# Editing a nanobody against a tyrosine-protein phosphatase

The target is a tyrosine-protein phosphatase from Lactobacillales: MIDLHCHILPNIDDGPDSVAAAVAMAKKAVNQGIQHVLCTPHYNDKYHNKKNEIISAVDELQFILDDKKIPLKLYEGQEVRIFRELEEAIARDEILFADVTDRYLLVEFPSDEIPIYAERLMYDLRVKEIVPIIVHPERNRGFQKDTEAIYSFLSMGCLAQLTAPSLIGRFGKEVQKLSHHFVANHIVQMIASDAHGINKRNFYLKEAYQYVARHFGHDLVHDMKEVSRSIINGDEVSFTPYK

The starting nanobody, numbered sequentially along the chain: QVQLVESGGGLVQAGGSLRLSCAASGRLVSRNTVGWYRQAPGKQRELVAAISRSGRTYYGDFVKGRFTISRGNAKNTVYLQMNSLSVEDTAVYYCAASRGYISSSGAVIFDDLVYWGQGTQVTVSS

Folding the sequences together gives this model.
């Protein structure tokens, strides 16, 4: 199993505040059946970690996990808060993509809106053959109020990622209902944990896939896992959009 | 597509030196473990040297201190400096890159996805 969204790096964002806490998260990930984790610290107004600092933090944690014989492979990435100058930041090589070919980018919208510039910015990224992955749209009040708004982004070739706890009701019944709708209509192509710890904001990725298997079948679970593998490898995603 | 391109091969006399280069499109060198492999006629491909993105290195036992792997200055290039060459070093040399690492025990762990170059011939004459 591959987790494409995890705040596991210690002392870098609102994830773990110690190496011991990061190791506890790694053990929990292994217990969930996760073998590969994309480490995605926040890139926003509060957290401004540089690309090389994230790469070094991944290497340091990987060395610790290997020394402790914890069988988890770490990958460097970012959860990038959308902002007007994002394209310029990419051109300055300040942004980490999910893959080494710089194809897939995890993009977070503000929780309370869909920014008015978002469609144009996402379109401009698509022109450069960058594929934005809109993360946790089910937790965005703009998409909660207008569930059809996501289709403008999907129609230009963006992908969307569901947060595992949303699907199993950990963020309430309304978020769960929207999450189920997004899976049923193939609005989201993948699920990730967005884990920040083992007590609050835990993984739940195994449970989310079990939910998908029960409600939608094992073929969809297989397809979502294959999408996650393709993204981390920089391969083209061939998941057919819903008509 | 990500591409690896080897250069710097050629004909050299025994005791001589060559510097192989592996250049990449995108950010392949800065984000990956990079290795040099070689394959002589009739032999299996073998790992010569590797360098992690943090600068940890591995050398095959047959290297015996003669080769040095390094990264270019903030660039998508990896070098293999080969000194004191002998006829046994004659082979096609391949660059490989992967989202792998070099473990605390010194093992080179490549991910399932490995990017390969086309190879460069090194020929050592007596």
């Amino acid at each position: 199993m591959i987790d494409l969204h995890c705040h596991i790096l210690p002392n870098i964002d609102d994830g773990p505040d110690s190496v011991a806490a990061a190791v506890a998260m790694a053990k929990k990930a292994v217990n969930q059946g996760i073998q590969h984790v994309l480490c995605t610290p926040h890139y926003n107004d509060k957290y401004h970690n540089k690309k090389n600092e994230i790469i070094s933090a991944v290497d340091e944690l990987q060395f610790i996990l290997d020394d402790k014989k914890i069988p988890l492979k770490l990958y460097e990435g970012q959860e990038v808060r959308i902002f007007r100058e994002l394209e310029e930041a990419i051109a300055r090589d300040e942004i980490l993509f999910a893959d080494v070919t710089d194809r897939y980018l995890l993009v977070e919208f503000p929780s309370d809106e869909i920014p008015i510039y978002a469609e144009r910015l996402m379109y401009d990224l698509r022109v450069k053959e960058i594929v934005p992955i809109i993360v946790h749209p089910e937790r965005n009040r703009g998409f909660q109020k207008d569930t059809e708004a996501i289709y403008s982004f999907l129609s230009m070739g963006c992908l969307a990622q569901l947060t595992a706890p949303s699907l199993i009701g950990r963020f309430g019944k309304e978020v769960q209902k929207l999450s189920h709708h997004f899976v049923a209509n193939h609005i989201v192509q993948m699920i990730a944990s967005d884990a920040h710890g083992i007590n609050k904001r835990n993984f739940y990725l195994k449970e989310a896939y079990q939910y998908v298997a029960r409600h939608f079948g094992h073929d969809l679970v297989h397809d979502m896992k294959e999408v996650s593998r393709s993204i981390i490898n920089g391969d083209e995603v061939s998941f057919t959009p819903y008509k | 597509q990500v591409q690896l391109v080897e250069s710097g091969g050629g004909l050299v006399q025994a005791g001589g030196s060559l510097r192989l280069s592996c250049a990449a499109s995108g950010r392949l060198v800065s984000r990956n473990t990079v290795g040099w492999y070689r394959q002589a006629p009739g032999k299996q491909r073998e790992l010569v040297a590797a360098i992690s993105r943090s600068g940890r290195t591995y050398y095959g036992d047959f290297v015996k201190g003669r080769f040095t792997i390094s990264r270019g200055n903030a660039k998508n290039t990896v070098y293999l400096q080969m000194n004191s060459l002998s006829v046994e070093d004659t082979a096609v040399y391949y660059c490989a890159a992967s989202r792998g690492y070099i473990s605390s025990s010194g093992a080179v762990i490549f991910d399932d996805l490995v990017y390969w170059g086309q190879g460069t011939q090194v020929t050592v004459s007596s």

Every structure and binding effect described here is computed, and none is measured.

## The loops around target Glu76, Asp93 and Asp59

Problem: Binder Arg99, in CDR3, forms a salt bridge with target Glu76, rests against Tyr75 and Val100, and hydrogen-bonds to the backbone of Glu76, Ala98 and Ile232. If R99V were the only difference from the parent (the best design so far), would predicted binding remain the same?

Solution: No, it would decrease sharply, and the parent stays. The mutant cannot be placed reliably on the target, probably because valine lacks arginine's reach, charge and side-chain hydrogen bonds.

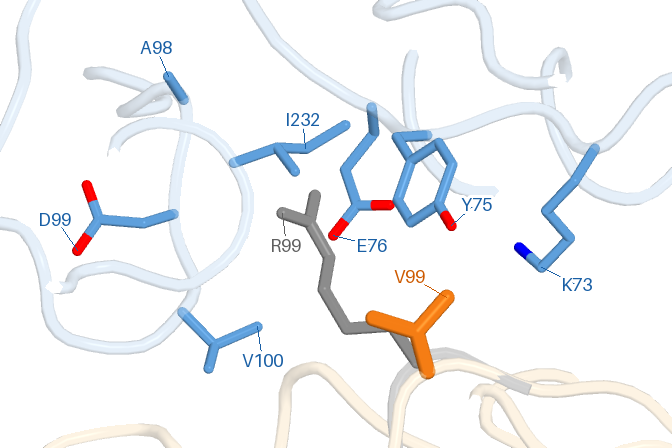
R99V is laid onto the parent's pose near target Tyr75, Glu76 and Val100, with the old side chain gray, the new one orange and target residues blue. Here and below, any dashes link polar atoms that lie close in one sampled model; a bond that most other predictions lack is treated as absent in the text.

Problem: Binder Arg27, in CDR1, pairs with target Asp93 but lies near the like charge of target Lys51. How does predicted binding shift, if at all, with R27E?

Solution: It doesn't shift appreciably, so Arg27 stays. Glu27 pairs with target Lys51 but sits near the acidic Asp93 and Asp102, so attraction and repulsion may roughly cancel with either charge.

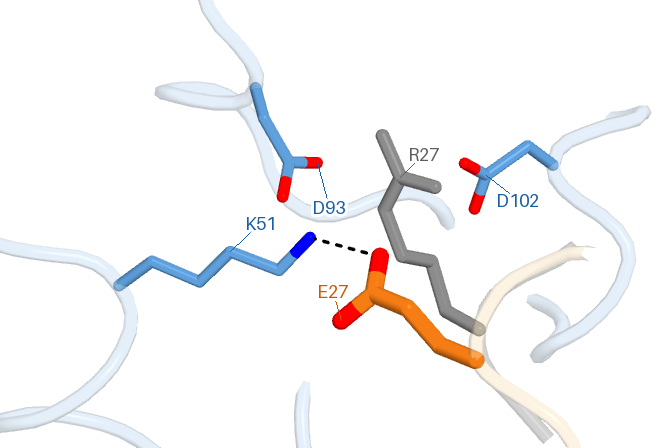
R27E is shown with target Lys51, Asp93 and Asp102.

Problem: Consider L28D with R56S. Binder Leu28, in CDR1, grazes target Val100, while binder Arg56, in CDR2, lies against target Phe63. Does the pair raise, lower or preserve binding?

Solution: It lowers predicted binding, and neither edit is kept. No dependable bound arrangement emerges. Serine may be too short to cover target Phe63, or aspartate may suit this acidic surface poorly, but the two effects cannot be separated.

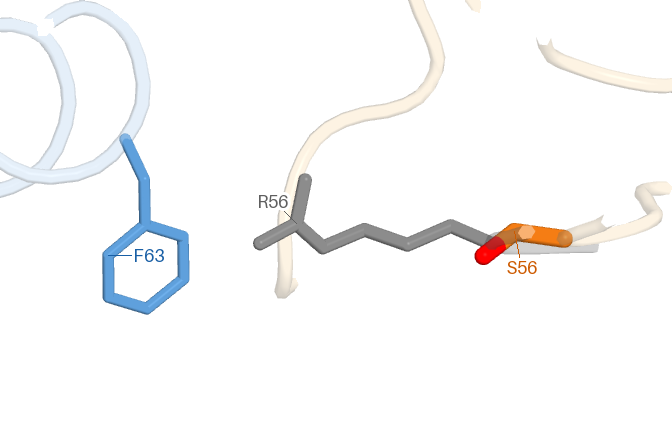
R56S is shown beside target Phe63.

Problem: L28T replaces the same leucine at the edge of target Val100, and S54G removes a CDR2 side chain that rests on target Asp59. Is the pair a gain, a loss or a wash?

Solution: A large predicted gain, and this mutant becomes the parent. Thr28 makes no lasting contact, while the Gly54 backbone hydrogen-bonds to target Asp59. Binder Ser52, Arg53 and Tyr101 gain hydrogen bonds to target Asp59, the Leu74 backbone and Asp66, respectively, although Arg53 loses its salt bridge to Asp59. Glycine may let CDR2 settle against the helix, but either edit could contribute.

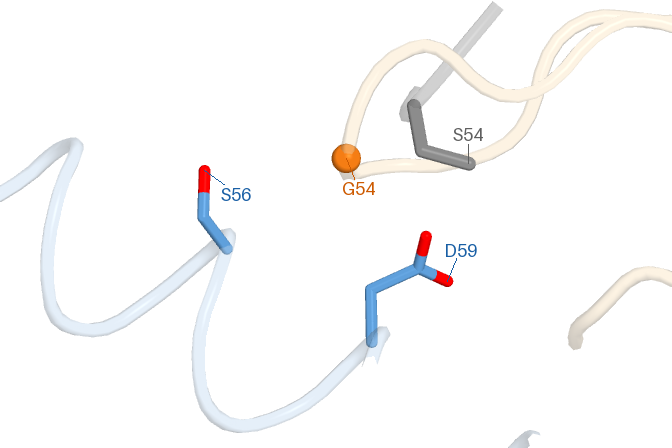
S54G is shown with target Ser56 and Asp59.

Problem: Binder Arg53, in CDR2, touches target Ile55, bonds to the Leu74 backbone and pairs with Glu76. Binder Ser104, in CDR3, hydrogen-bonds to target Asp66 and touches Phe63 and Asp67. True or false: R53I with S104L would outperform the parent.

Solution: False, it is predicted to underperform badly and is dropped. The mutant has no convincing placement on the target. Both new side chains are hydrocarbons, so the loss of polar bonds is a likely cause.

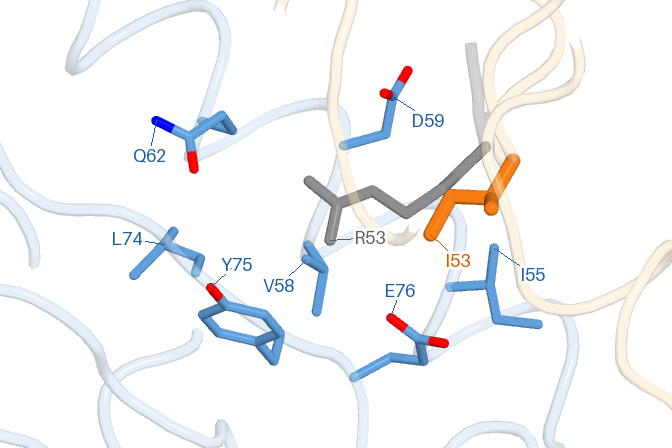
R53I is shown among target Ile55, Asp59, Leu74 and Glu76.

## CDR1 and CDR3, from target Thr101 to Asn233 and Asp66

Problem: Binder Arg27 now leans on target Thr101 and bonds to its backbone, while binder Ser103, in CDR3, skims target Phe63 and Asp66. What consequence does R27S with S103K have for binding?

Solution: Predicted binding becomes much weaker, and the parent stands. There is no trustworthy complex to inspect. Since position 27 tolerates even a charge reversal, suspicion falls on the long lysine at 103, though it is not tested alone.

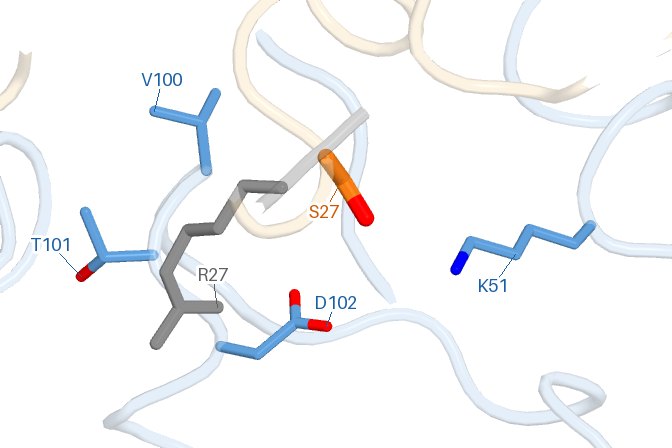
R27S is laid onto the parent's pose near target Lys51, Thr101 and Asp102.

Problem: Binder Leu113, in CDR3, only brushes target Asn233. If L113T were the only difference from the parent, would predicted binding remain the same?

Solution: Yes, it would remain about the same, and Leu113 stays. Thr113 holds no steady contact, and some contacts elsewhere lapse, including the bond from binder Gly54 to target Asp59. Leucine's light touch apparently contributes little.

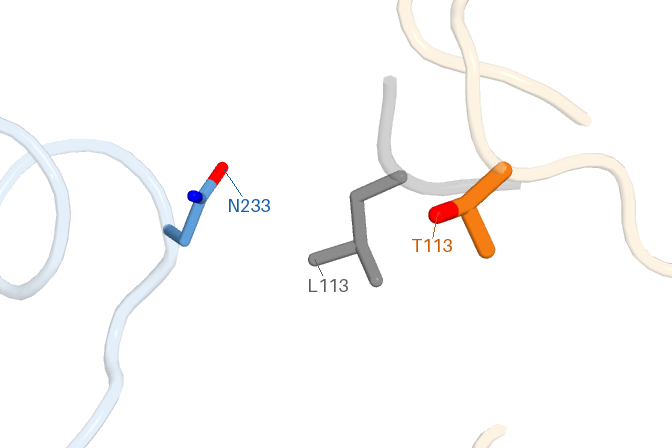
L113T is shown beside target Asn233.

Problem: Binder Asn32, in CDR1, makes glancing contact with target Val100. Can you tell how predicted binding shifts, if at all, with N32V?

Solution: It shifts far upward, and N32V is carried forward. Val32 still only grazes target Val100, so direct contact does not explain the gain. Elsewhere, binder Arg53 regains its salt bridge to target Asp59, and binder Tyr101 again rests on target Lys73. The branched, nonpolar valine may help hold the loops in a favorable shape.

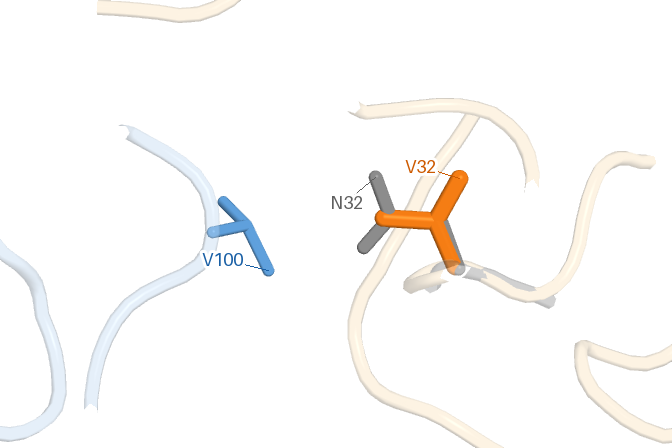
N32V is shown beside target Val100.

Problem: Consider S98G with R99H, both in CDR3. Binder Ser98 has no stable target contact, while Arg99 keeps its salt bridge to target Glu76 and its bonds to the Ala98 and Ile232 backbone. Does the pair raise, lower or preserve binding?

Solution: It lowers predicted binding greatly and is set aside. His99 touches target Tyr75 and Val100 and hydrogen-bonds to Glu76, but the salt bridge and backbone bonds vanish. Binder Arg27 and Arg31 also lose salt bridges. Like valine, histidine probably lacks the necessary length and charge, though glycine may also loosen the loop.

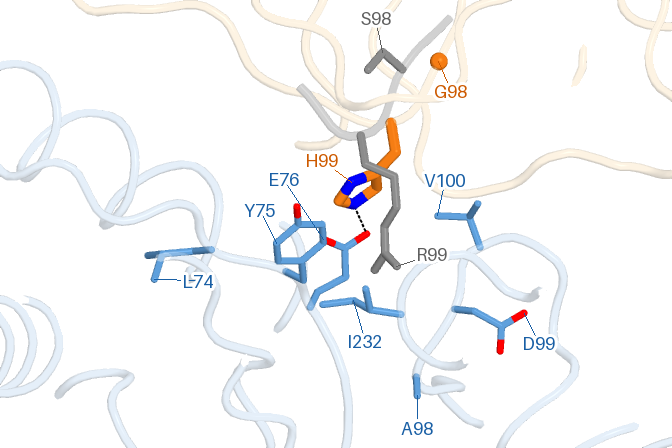
R99H and S98G are shown with target Tyr75, Glu76, Ala98 and Ile232.

Problem: L113Y puts an aromatic ring where binder Leu113 just reaches target Asn233. A quick check: gain, loss or wash?

Solution: A predicted wash, so the parent is unchanged. Tyr113 lies against target Asn233 and Asp235 and hydrogen-bonds to the latter. Such contacts at the rim may merely replace equally good ones with water.

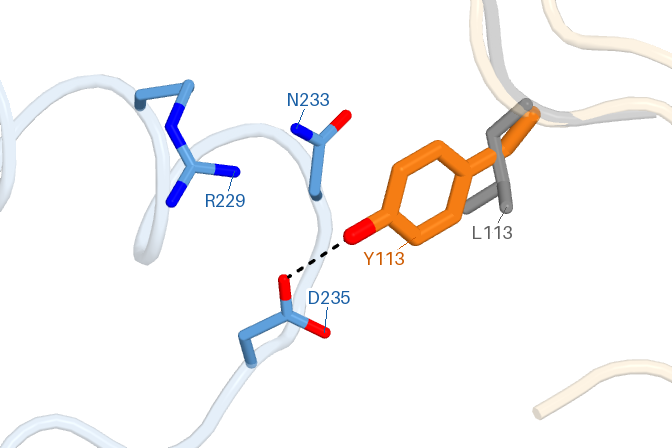
L113Y is shown with target Arg229, Asn233 and Asp235.

Problem: Binder Tyr101, in CDR3, lies against target Gln62, Asp66 and Lys73 and hydrogen-bonds to Asp66. Binder Ser103 lightly touches target Phe63 and Asp66. True or false: Y101H with S103W would outperform the parent.

Solution: False, it is predicted to fall far behind and is not kept. His101 retains most of tyrosine's contacts and Trp103 presses on target Asp66, yet binder Arg53 loses its hold on target Ile55 and Asp59. A smaller ring at 101 or extra bulk at 103 may tilt the binder.

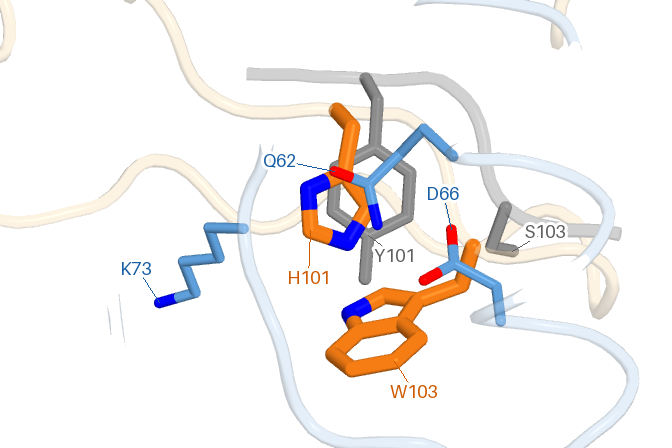
Y101H and S103W are shown with target Gln62, Asp66 and Lys73.

Problem: In this parent, binder Arg27 pairs with target Asp93 and bonds to the backbone of Ile90 and Ala91. What consequence does R27K have for binding?

Solution: Essentially none is predicted, and Arg27 stays. Lys27 scarcely reaches target Asp93. As with R27E, the result suggests that arginine's contacts here, which vary between parents, are worth little.

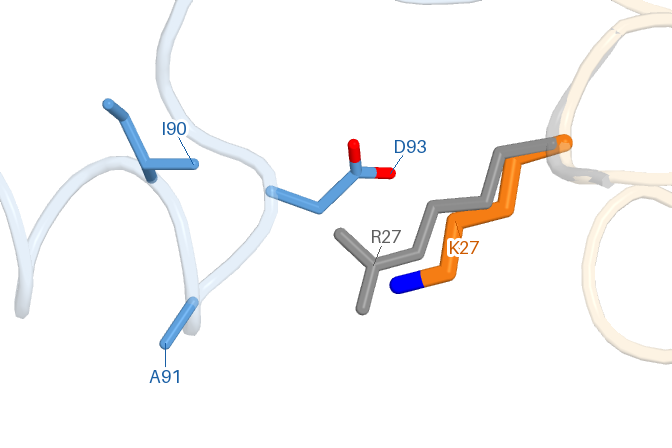
R27K is shown with target Ile90, Ala91 and Asp93.

## In and around the contacts with target Asp59 and Val100

Problem: Binder Gly54 now sits lightly against target Ile55 and Asp59, and binder Val114, in CDR3, has no regular target contact. If G54A and V114P were the only differences from the parent, would predicted binding remain the same?

Solution: No, it would decrease steeply, and both edits are dropped. Ala54 grazes target Asp59, and Pro114 makes no steady contact. Binder Ser52 and Arg53 lose their hydrogen bonds to target Asp59 and the Leu74 backbone, respectively. Both bonds arrived with the S54G mutant, which suggests that CDR2 prefers glycine, although proline could also distort CDR3.

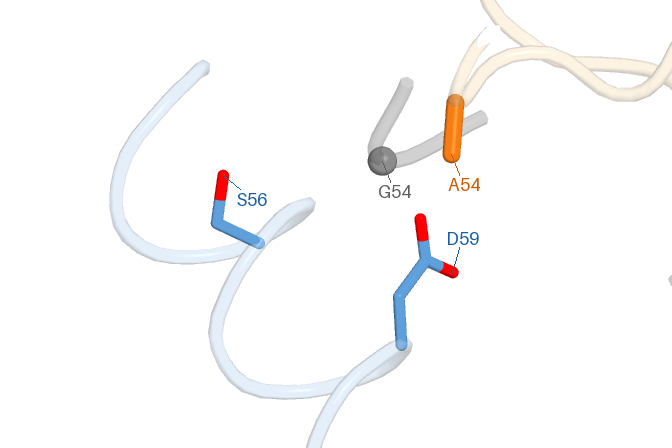
G54A is shown with target Ser56 and Asp59.

Problem: Neither binder Thr33, in CDR1, nor binder Tyr58, in CDR2, touches the target consistently. How does predicted binding shift, if at all, with T33L and Y58K?

Solution: It shifts upward, and this mutant becomes the parent. Neither new residue touches the target consistently, so contacts offer no explanation. Leucine might support the loops, or lysine might complement the acidic surface from a distance.

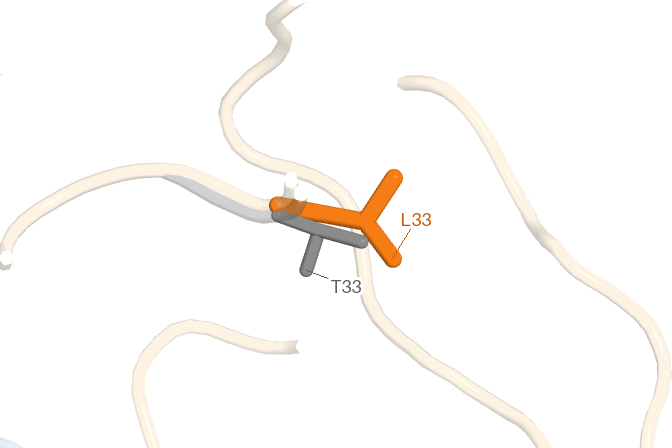
T33L is shown with no target residue close enough to draw.

Problem: Consider T28S. Binder Thr28 now rests against target Val100. Does the edit raise, lower or preserve binding?

Solution: It lowers predicted binding, so Thr28 stays. Ser28 hardly meets target Val100, and binder Arg27 no longer lies against target Asp93. Threonine's methyl group probably supplies a small hydrophobic contact that serine cannot.

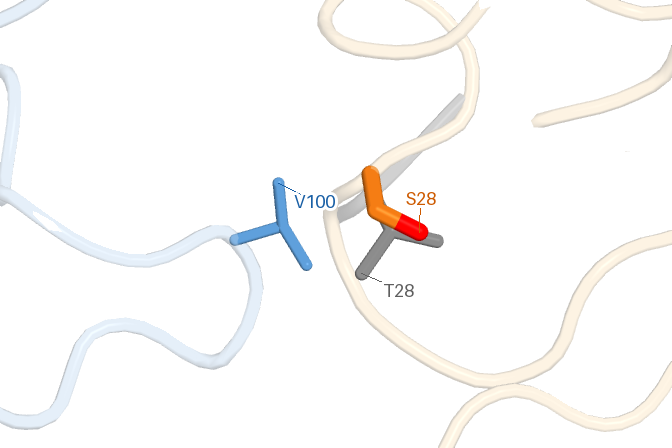
T28S is shown beside target Val100.

## The whole interface

The best design carries L28T, N32V, T33L, S54G and Y58K. Its interface is modelled with confidence, and it is predicted to bind far better than the start.

Its sequence is: QVQLVESGGGLVQAGGSLRLSCAASGRTVSRVLVGWYRQAPGKQRELVAAISRGGRTKYGDFVKGRFTISRGNAKNTVYLQMNSLSVEDTAVYYCAASRGYISSSGAVIFDDLVYWGQGTQVTVSS

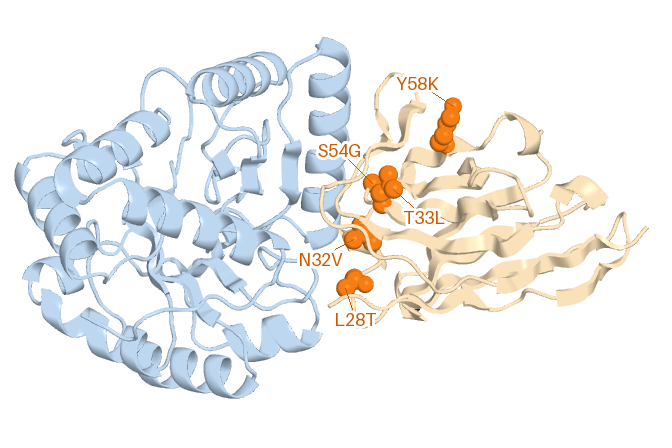
The final complex is shown with the target pale blue, the binder pale orange and side chains that differ from the start as orange spheres.

The predictions favor a binder that surrounds target Glu76 with long, positive side chains. Binder Arg31, Arg53 and Arg99 each pair with it and bond to the target's backbone. The evidence is clearest for Arg99, since Arg53 is changed only in a pair and Arg31 is never changed. Along the target helix from Asp59 to Asp67, the favored binder presents small Ser52 and Gly54, positive Arg56, aromatic Tyr101 and hydrogen-bonding Ser104.

In supporting positions on the binder, the predictions favor threonine at 28, valine at 32, and Leu33 together with Lys58, while positions 27 and 113 tolerate varied side chains. They argue against shortening Arg99 or trimming Thr28. Less certainly, because these edits come in pairs, they also argue against hydrocarbons at 53 and 104, aspartate at 28, serine at 56, histidine at 101, bulk at 103, proline at 114 and a side chain at 54.